Client: The target is the phosphotransferase system EIIB component type 2/3 domain-containing protein from the Terrabacteria group.

Target sequence: MAGKMKHILLSCGSGIVTSTIARKKVEALLDEHGYKGQYEITQVPLASAPEKSRNYDFIVATSIAPTELHCPYVNGVPYLMGRGTEATDQQILKLMEE

Starting minibinder: SSFEEDRRRFLELIDDARKTFERMKKLIKSPVRKYQIDWILEALDMFEKVEPDNPAFLRAIARNLFLDWIDGFKNEPEVKEVYEEAVKIFSQ

Structure prediction before any mutation:
Amino acid sequence: MAGKMKHILLSCGSGIVTSTIARKKVEALLDEHGYKGQYEITQVPLASAPEKSRNYDFIVATSIAPTELHCPYVNGVPYLMGRGTEATDQQILKLMEE
Amino acid sequence: SSFEEDRRRFLELIDDARKTFERMKKLIKSPVRKYQIDWILEALDMFEKVEPDNPAFLRAIARNLFLDWIDGFKNEPEVKEVYEEAVKIFSQ
Repeated sequence: MAGKMKHILLSCGSGIVTSTIARKKVEALLDEHGYKGQYEITQVPLASAPEKSRNYDFIVATSIAPTELHCPYVNGVPYLMGRGTEATDQQILKLMEE
Repeated sequence: SSFEEDRRRFLELIDDARKTFERMKKLIKSPVRKYQIDWILEALDMFEKVEPDNPAFLRAIARNLFLDWIDGFKNEPEVKEVYEEAVKIFSQ
């Protein structure tokens, strides 16, 4: 079991299409930057994020940040738009290196 | 054209969402909830500026997302009427 595994929460509401798009964008970014096999993405409802964040490295969400997160928050809405993702990409890649 | 009609419908959806959340912001008193609405309004501004290759598909994505955002206000008595109207608008 790799001790360098990053555990990422993904919270995109109840819409399977939106969660699939956001998930695929994050996976493509990470695989493209050499992190394949070095992360796991767990999809959770936003209401579960505060409690689950205690055991995760960061969260990507398409809803506003919950006030009681215990890990860094990334706004994933740009991935649903398909444009303006550069800042989001850089944020995620920085979190992968911490 | 079909593309232009789809783009018009996409922009109408954004405008409907903006009106909804602006109405909620006027009625709601909680500073945390006002912050949440401001975040949503900023995201709507971003959506309005997108020129997608498939505006009908982006509209479907946005509509689903807006329903998720609206659901976050279902138990706020100050915005009950606005919430109920919004569910009707965005469930079509």

Consultant: Every structure and outcome here is a computed prediction, and none is a measurement.

Client: If the first round gives the binder V to R at position 32 and F to R at position 47, should we expect improvement?

Consultant: No, expect a large decline. On the binder's second helix, F47 rests against target V77 and M81, while V32 grazes target T67. With both arginines, no reliable complex emerges. A charge on that greasy patch is a plausible cause, though the mutations aren't separated. The start remains our reference, the design to beat.

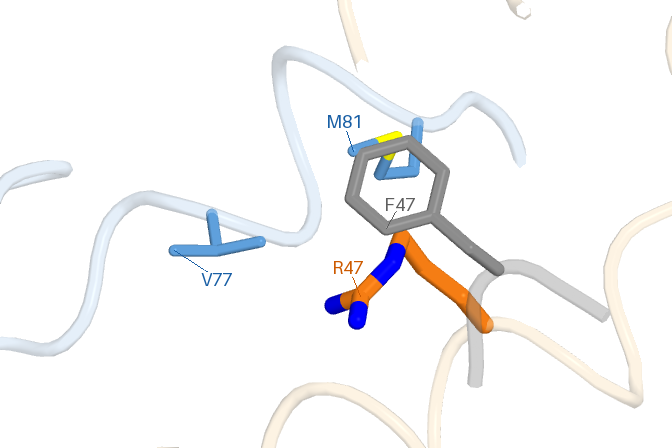
F to R at position 47 beside target V77 and M81, with the old side chain gray, the new one orange and target residues blue. These views use one predicted model apiece and draw its polar contacts as dashes; the description keeps to bonds found in a majority of the models.

Client: Is A to N at position 43 a stronger or weaker binder than the reference?

Consultant: Much stronger, as predicted. On the second helix, A43 only brushes target M81, whereas asparagine hydrogen-bonds to target N75 and lies against V77. Its short amide seems well matched to this polar spot, even though binder D68 loses a hydrogen bond to target S14. This becomes the reference.

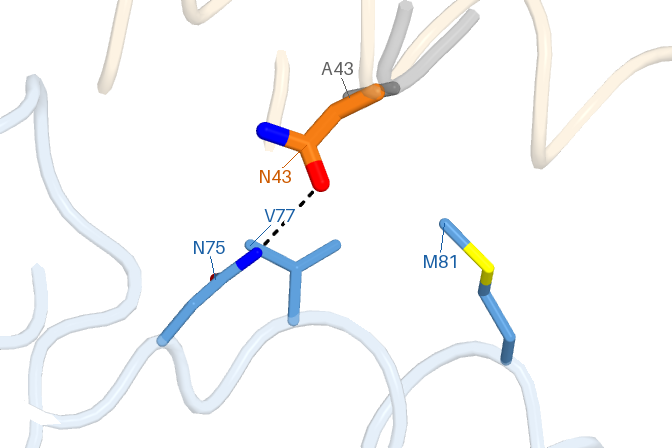
A to N at position 43, with target N75, V77 and M81.

Client: Is G to Y at position 72 predicted to strengthen or weaken binding?

Consultant: Neither; predicted binding stays about the same. The third-helix glycine hardly reaches target I64, while tyrosine covers target L46, S63 and I64. The extra contact brings no evident benefit, so glycine stays.

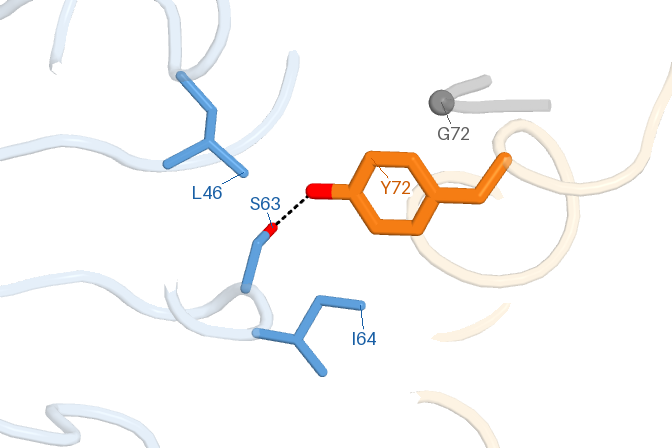
G to Y at position 72, with target L46, S63 and I64.

Client: Give me a call on Q to N at position 36 with D to S at position 68: keep, cut, or indifferent?

Consultant: Cut; predicted binding worsens. Binder position 36 still touches target I64 but loses its hydrogen bond to the A65 backbone. Binder position 68 still touches target G13 but loses its bond to T18. Both shorter side chains probably fall short of their partners.

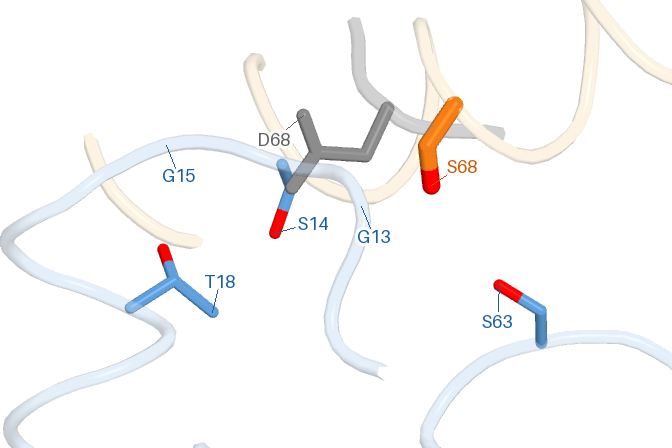
D to S at position 68, near target G13, S14, G15 and T18.

Client: Is F to M at position 47 with L to R at position 58 deleterious?

Consultant: No, it is predicted to be advantageous. Binder M47 preserves the contacts with target V77 and M81. On the third helix, R58 lies against M81 as leucine does, and adds hydrogen bonds to the target backbone at L80 and M81, whose carbonyls suit arginine's donors. Binder F10 also reaches M81, and binder M46 shifts from there to target V77 and P78. The pair shares the credit and enters the reference.

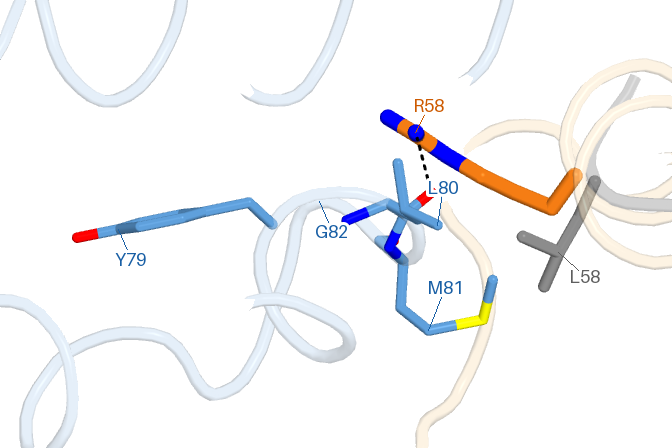
L to R at position 58, with target Y79, L80, M81 and G82.

Client: If we introduce V to D at position 50, should the binder improve?

Consultant: No, expect a decline. This loop valine skims target M81 and R83. Aspartate forms a salt bridge with R83, but binder F10 loses target M81 and binder M47 loses target V77. The charge pair may not repay the lost hydrophobic packing, and valine stays.

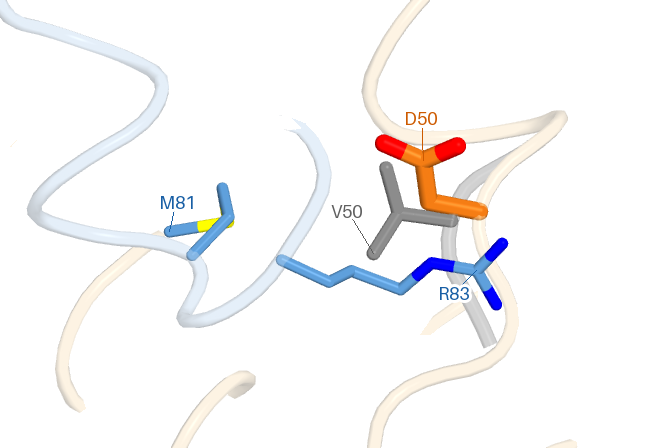
V to D at position 50, with target M81 and R83.

Client: Stronger or weaker for M to T at position 47 with W to H at position 69?

Consultant: Far weaker, by prediction. In the reference, M47 meets target V77 and M81, and W69 hydrogen-bonds to the target's T62 backbone. The variant has no dependable bound arrangement, so its contacts are unknown. The smaller side chains may fail to span those gaps, but either mutation could be responsible.

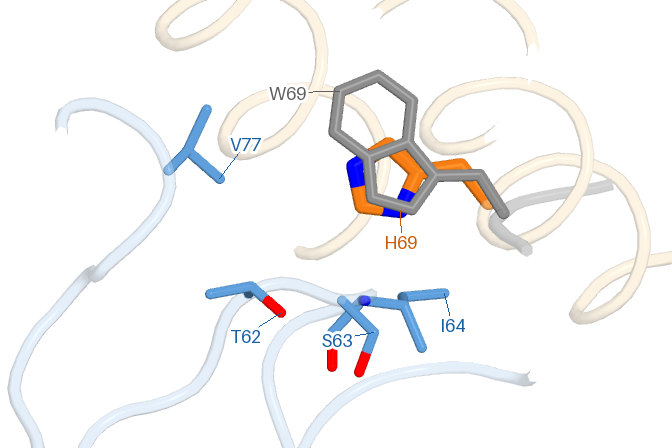
W to H at position 69, with target T62, S63, I64 and V77.

Client: Does I to F at position 61 with F to W at position 73 strengthen or weaken predicted binding?

Consultant: It is predicted to weaken it greatly. Binder position 61 keeps target I21 and trades L80 for V17, while binder position 73 stays against target I64. Larger rings on the third helix might crowd the fit, but these modest contact changes don't explain so large a drop.

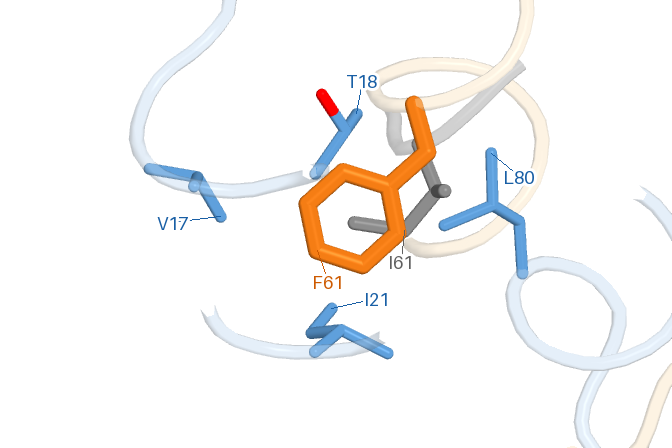
I to F at position 61, with target V17, T18, I21 and L80.

Client: Keep, cut, or indifferent on E to A at position 51?

Consultant: Indifferent; predicted binding is flat. This loop residue hydrogen-bonds to target R83 through its own backbone, and alanine does the same. The glutamate's charge therefore looks dispensable, despite the neighboring arginine. The reference keeps E51.

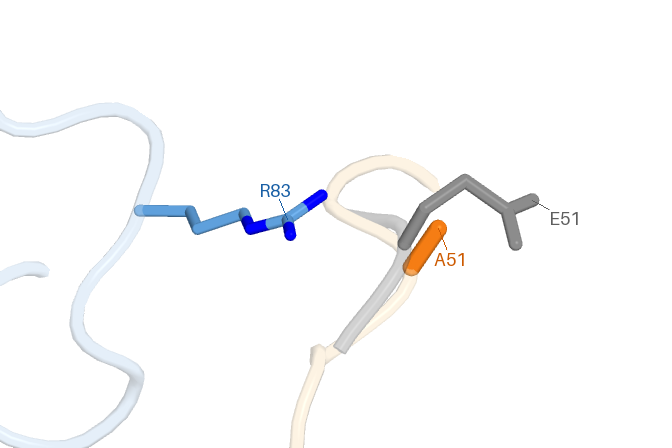
E to A at position 51, with target R83.

Client: Is L to F at position 65 deleterious?

Consultant: Yes, severely so in the prediction. On the third helix, L65 nestles against target T62 and L80. Phenylalanine keeps both and adds V77, but binder M47 loses V77 and binder I61 loses L80. The ring seems to gain its contact at its neighbors' expense, so leucine stays.

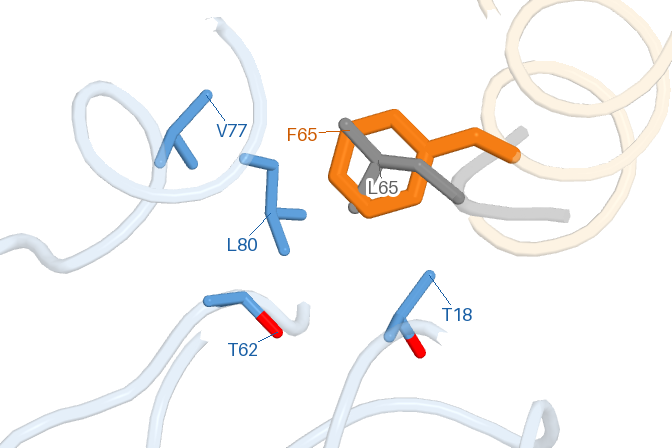
L to F at position 65, with target T18, T62, V77 and L80.

Client: Should we expect improvement from E to I at position 51?

Consultant: No, expect no meaningful change. The backbone hydrogen bond to target R83 gives way to a glancing touch, while binder V50 settles against R83. Apparently even that bond can be spared. The reference is unchanged.

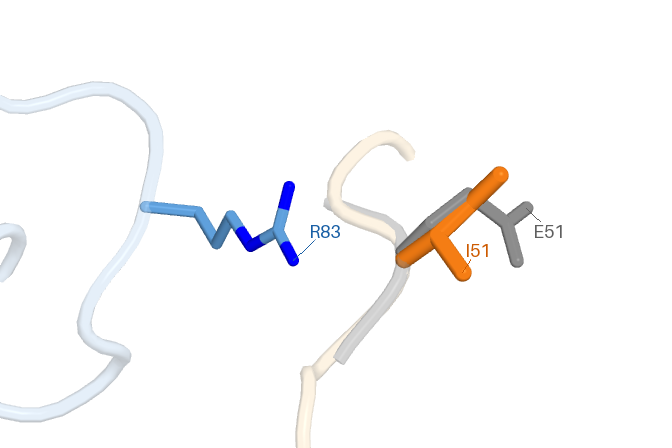
E to I at position 51, with target R83.

Client: Which better describes P to D at position 52, stronger or weaker?

Consultant: A weaker binder, as modelled. The loop proline only just reaches target R83, and aspartate makes no lasting contact. Binder F10 loses target M81, and binder R58 loses its bond to the target's L80 backbone. Proline's rigidity may help position those residues, and it stays.

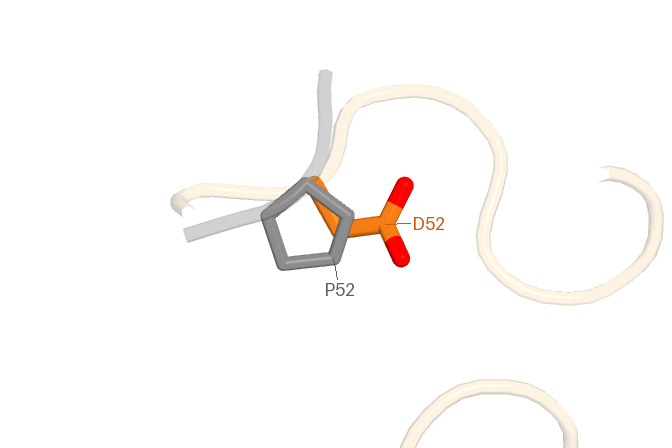
P to D at position 52, with no target residue close enough to be drawn.

Client: Would L to N at position 65 with D to Q at position 68 strengthen or weaken binding?

Consultant: The pair is predicted to weaken it sharply. The reference sets L65 against target T62 and L80, while its D68 touches target G13 and hydrogen-bonds to T18 and the G15 backbone. The variant cannot be placed on the target with confidence. Losing a hydrophobic contact while altering those polar bonds may leave the third helix with too little grip.

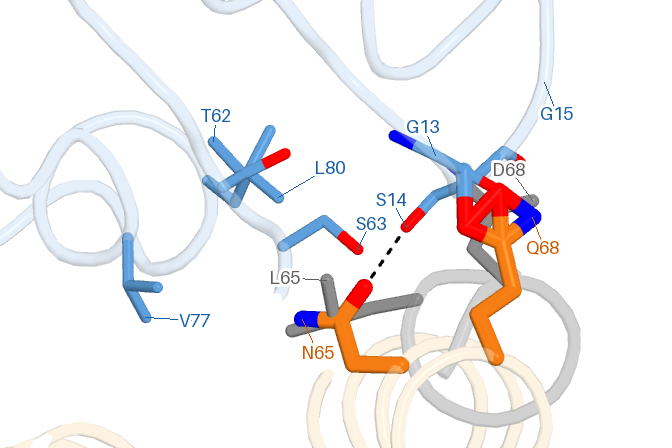
L to N at position 65 and D to Q at position 68, near target G13, G15, T62 and L80.

Client: What's your call on a round with I to G at position 40 and R to F at position 58?

Consultant: Cut; predicted binding is far worse. Phenylalanine still lies against target M81, but cannot make arginine's hydrogen bonds to the L80 and M81 backbone. Binder position 40 has no consistent target contact either way, although glycine could loosen the second helix. Both mutations may contribute.

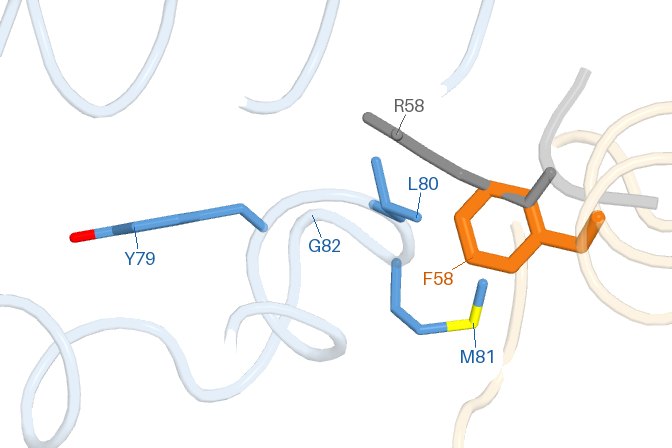
R to F at position 58, with target Y79, L80, M81 and G82.

Client: Is I to E at position 40 with N to R at position 43 deleterious?

Consultant: Yes, the predicted loss is large. Binder R43 keeps target V77 but exchanges the N75 hydrogen bond for bonds to target Y73 and the backbone of T62 and S63. Binder E40 now grazes S63, which binder W39 loses. The new bonds may not offset the cost of placing charges at the interface, so I40 and N43 stay.

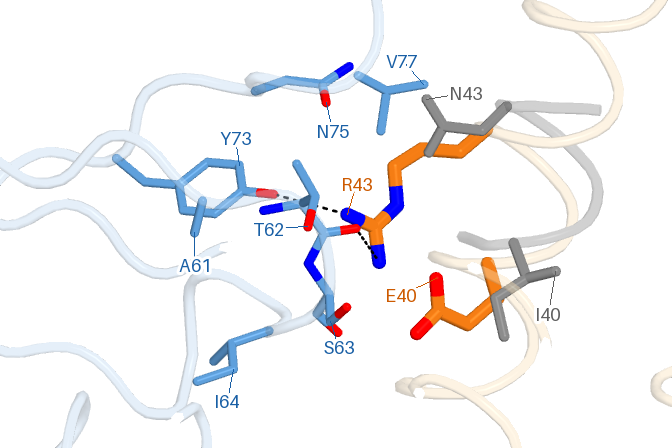
I to E at position 40 and N to R at position 43, near target T62, S63, Y73, N75 and V77.

Client: If we introduce W to M at position 39 and N to Q at position 64, should the binder improve?

Consultant: Yes, improvement is expected. Binder W39 spans target S63, I64, N75 and V77; methionine touches only target A65, while binder Y35 gains A65 and T67. On the third helix, N64 scarcely meets target T18, but the longer glutamine rests against G15 and T18. Either that reach or a resettled second helix could explain the gain. Both mutations join the reference.

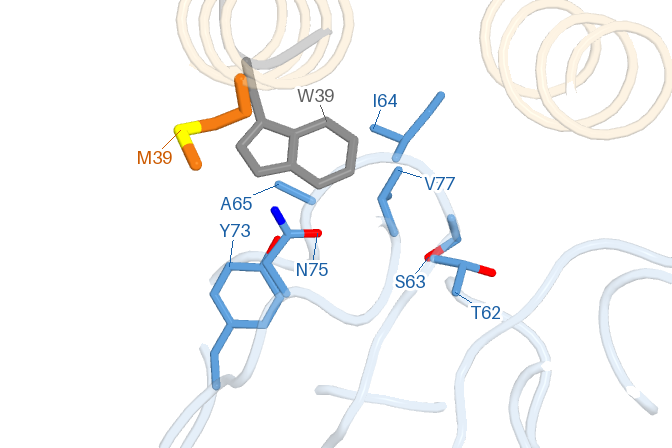
W to M at position 39, near target S63, I64, A65, N75 and V77.

Client: On this reference, is L to F at position 65 stronger or weaker?

Consultant: Weaker again, by prediction. The ring retains target T62 and L80 and adds T18, while binder Q64 loses target G15. In both backgrounds a neighbor gives up contact, which suggests the space suits leucine's size.

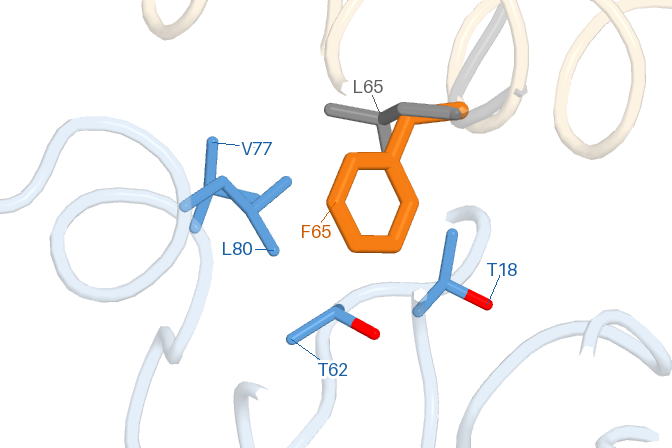
L to F at position 65, shown with target T18, T62, V77 and L80.

Client: Is F to I at position 10 with I to K at position 40 predicted to strengthen or weaken binding?

Consultant: Predicted to weaken it. From the first helix, F10 reaches target M81, which the smaller isoleucine fails to hold. Lysine loses I40's faint touch on target I64, and binder Q36 loses both I64 and its bond to the target's A65 backbone. Either region could account for the decline, and neither mutation is kept.

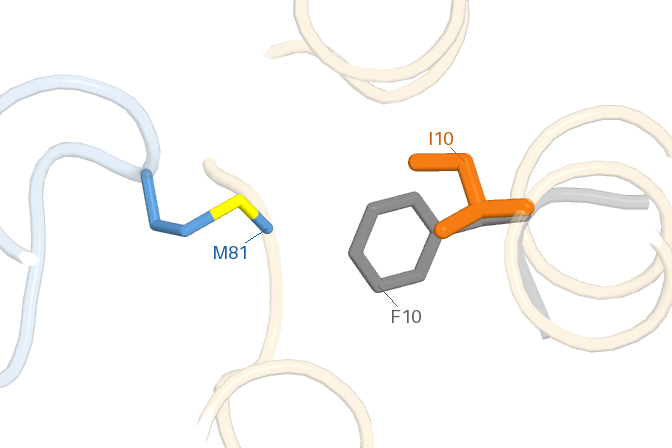
F to I at position 10, with target M81.

Client: Which design comes out best overall?

Consultant: The one carrying W to M at position 39, A to N at position 43, F to M at position 47, L to R at position 58 and N to Q at position 64. Its predicted binding is far better than the start's, and its interface is modelled with confidence.

Final sequence: SSFEEDRRRFLELIDDARKTFERMKKLIKSPVRKYQIDMILENLDMMEKVEPDNPAFRRAIARQLFLDWIDGFKNEPEVKEVYEEAVKIFSQ

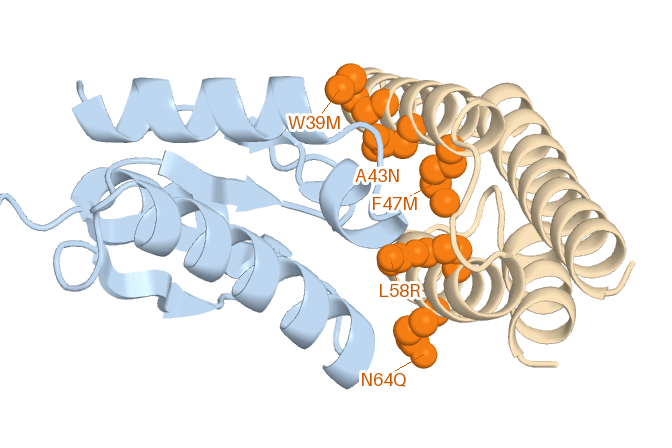
The whole final complex, with the target pale blue, the binder pale orange and side chains that differ from the start as orange spheres.

Client: So what does this target want from a binder?

Consultant: The predictions favor hydrophobic side chains of fitting size. Binder F10, M46 and M47 cover the target patch of V77, P78 and M81, binder L65 meets target T62 and L80, and binder I61 meets target I21.

Around these, they favor hydrogen-bonding groups with suitable reach. The clearest case, isolated by a single mutation, is binder N43 pairing with target N75. Paired mutations support binder R58, Q36 and W69, which bond to the target backbone, and binder D68 beside target G13. Binder M39 and Q64 are favored together. In the binder's loop, position 51 tolerates alanine or isoleucine, while V50 and P52 fare better than aspartate.

The predictions disfavor phenylalanine at binder position 65. With less certainty, because the mutations come in pairs, they also disfavor extra bulk at 61 and 73, arginine at 43, and arginine or threonine at 47. Added contacts alone are a poor guide, so weigh each against what its neighbors lose.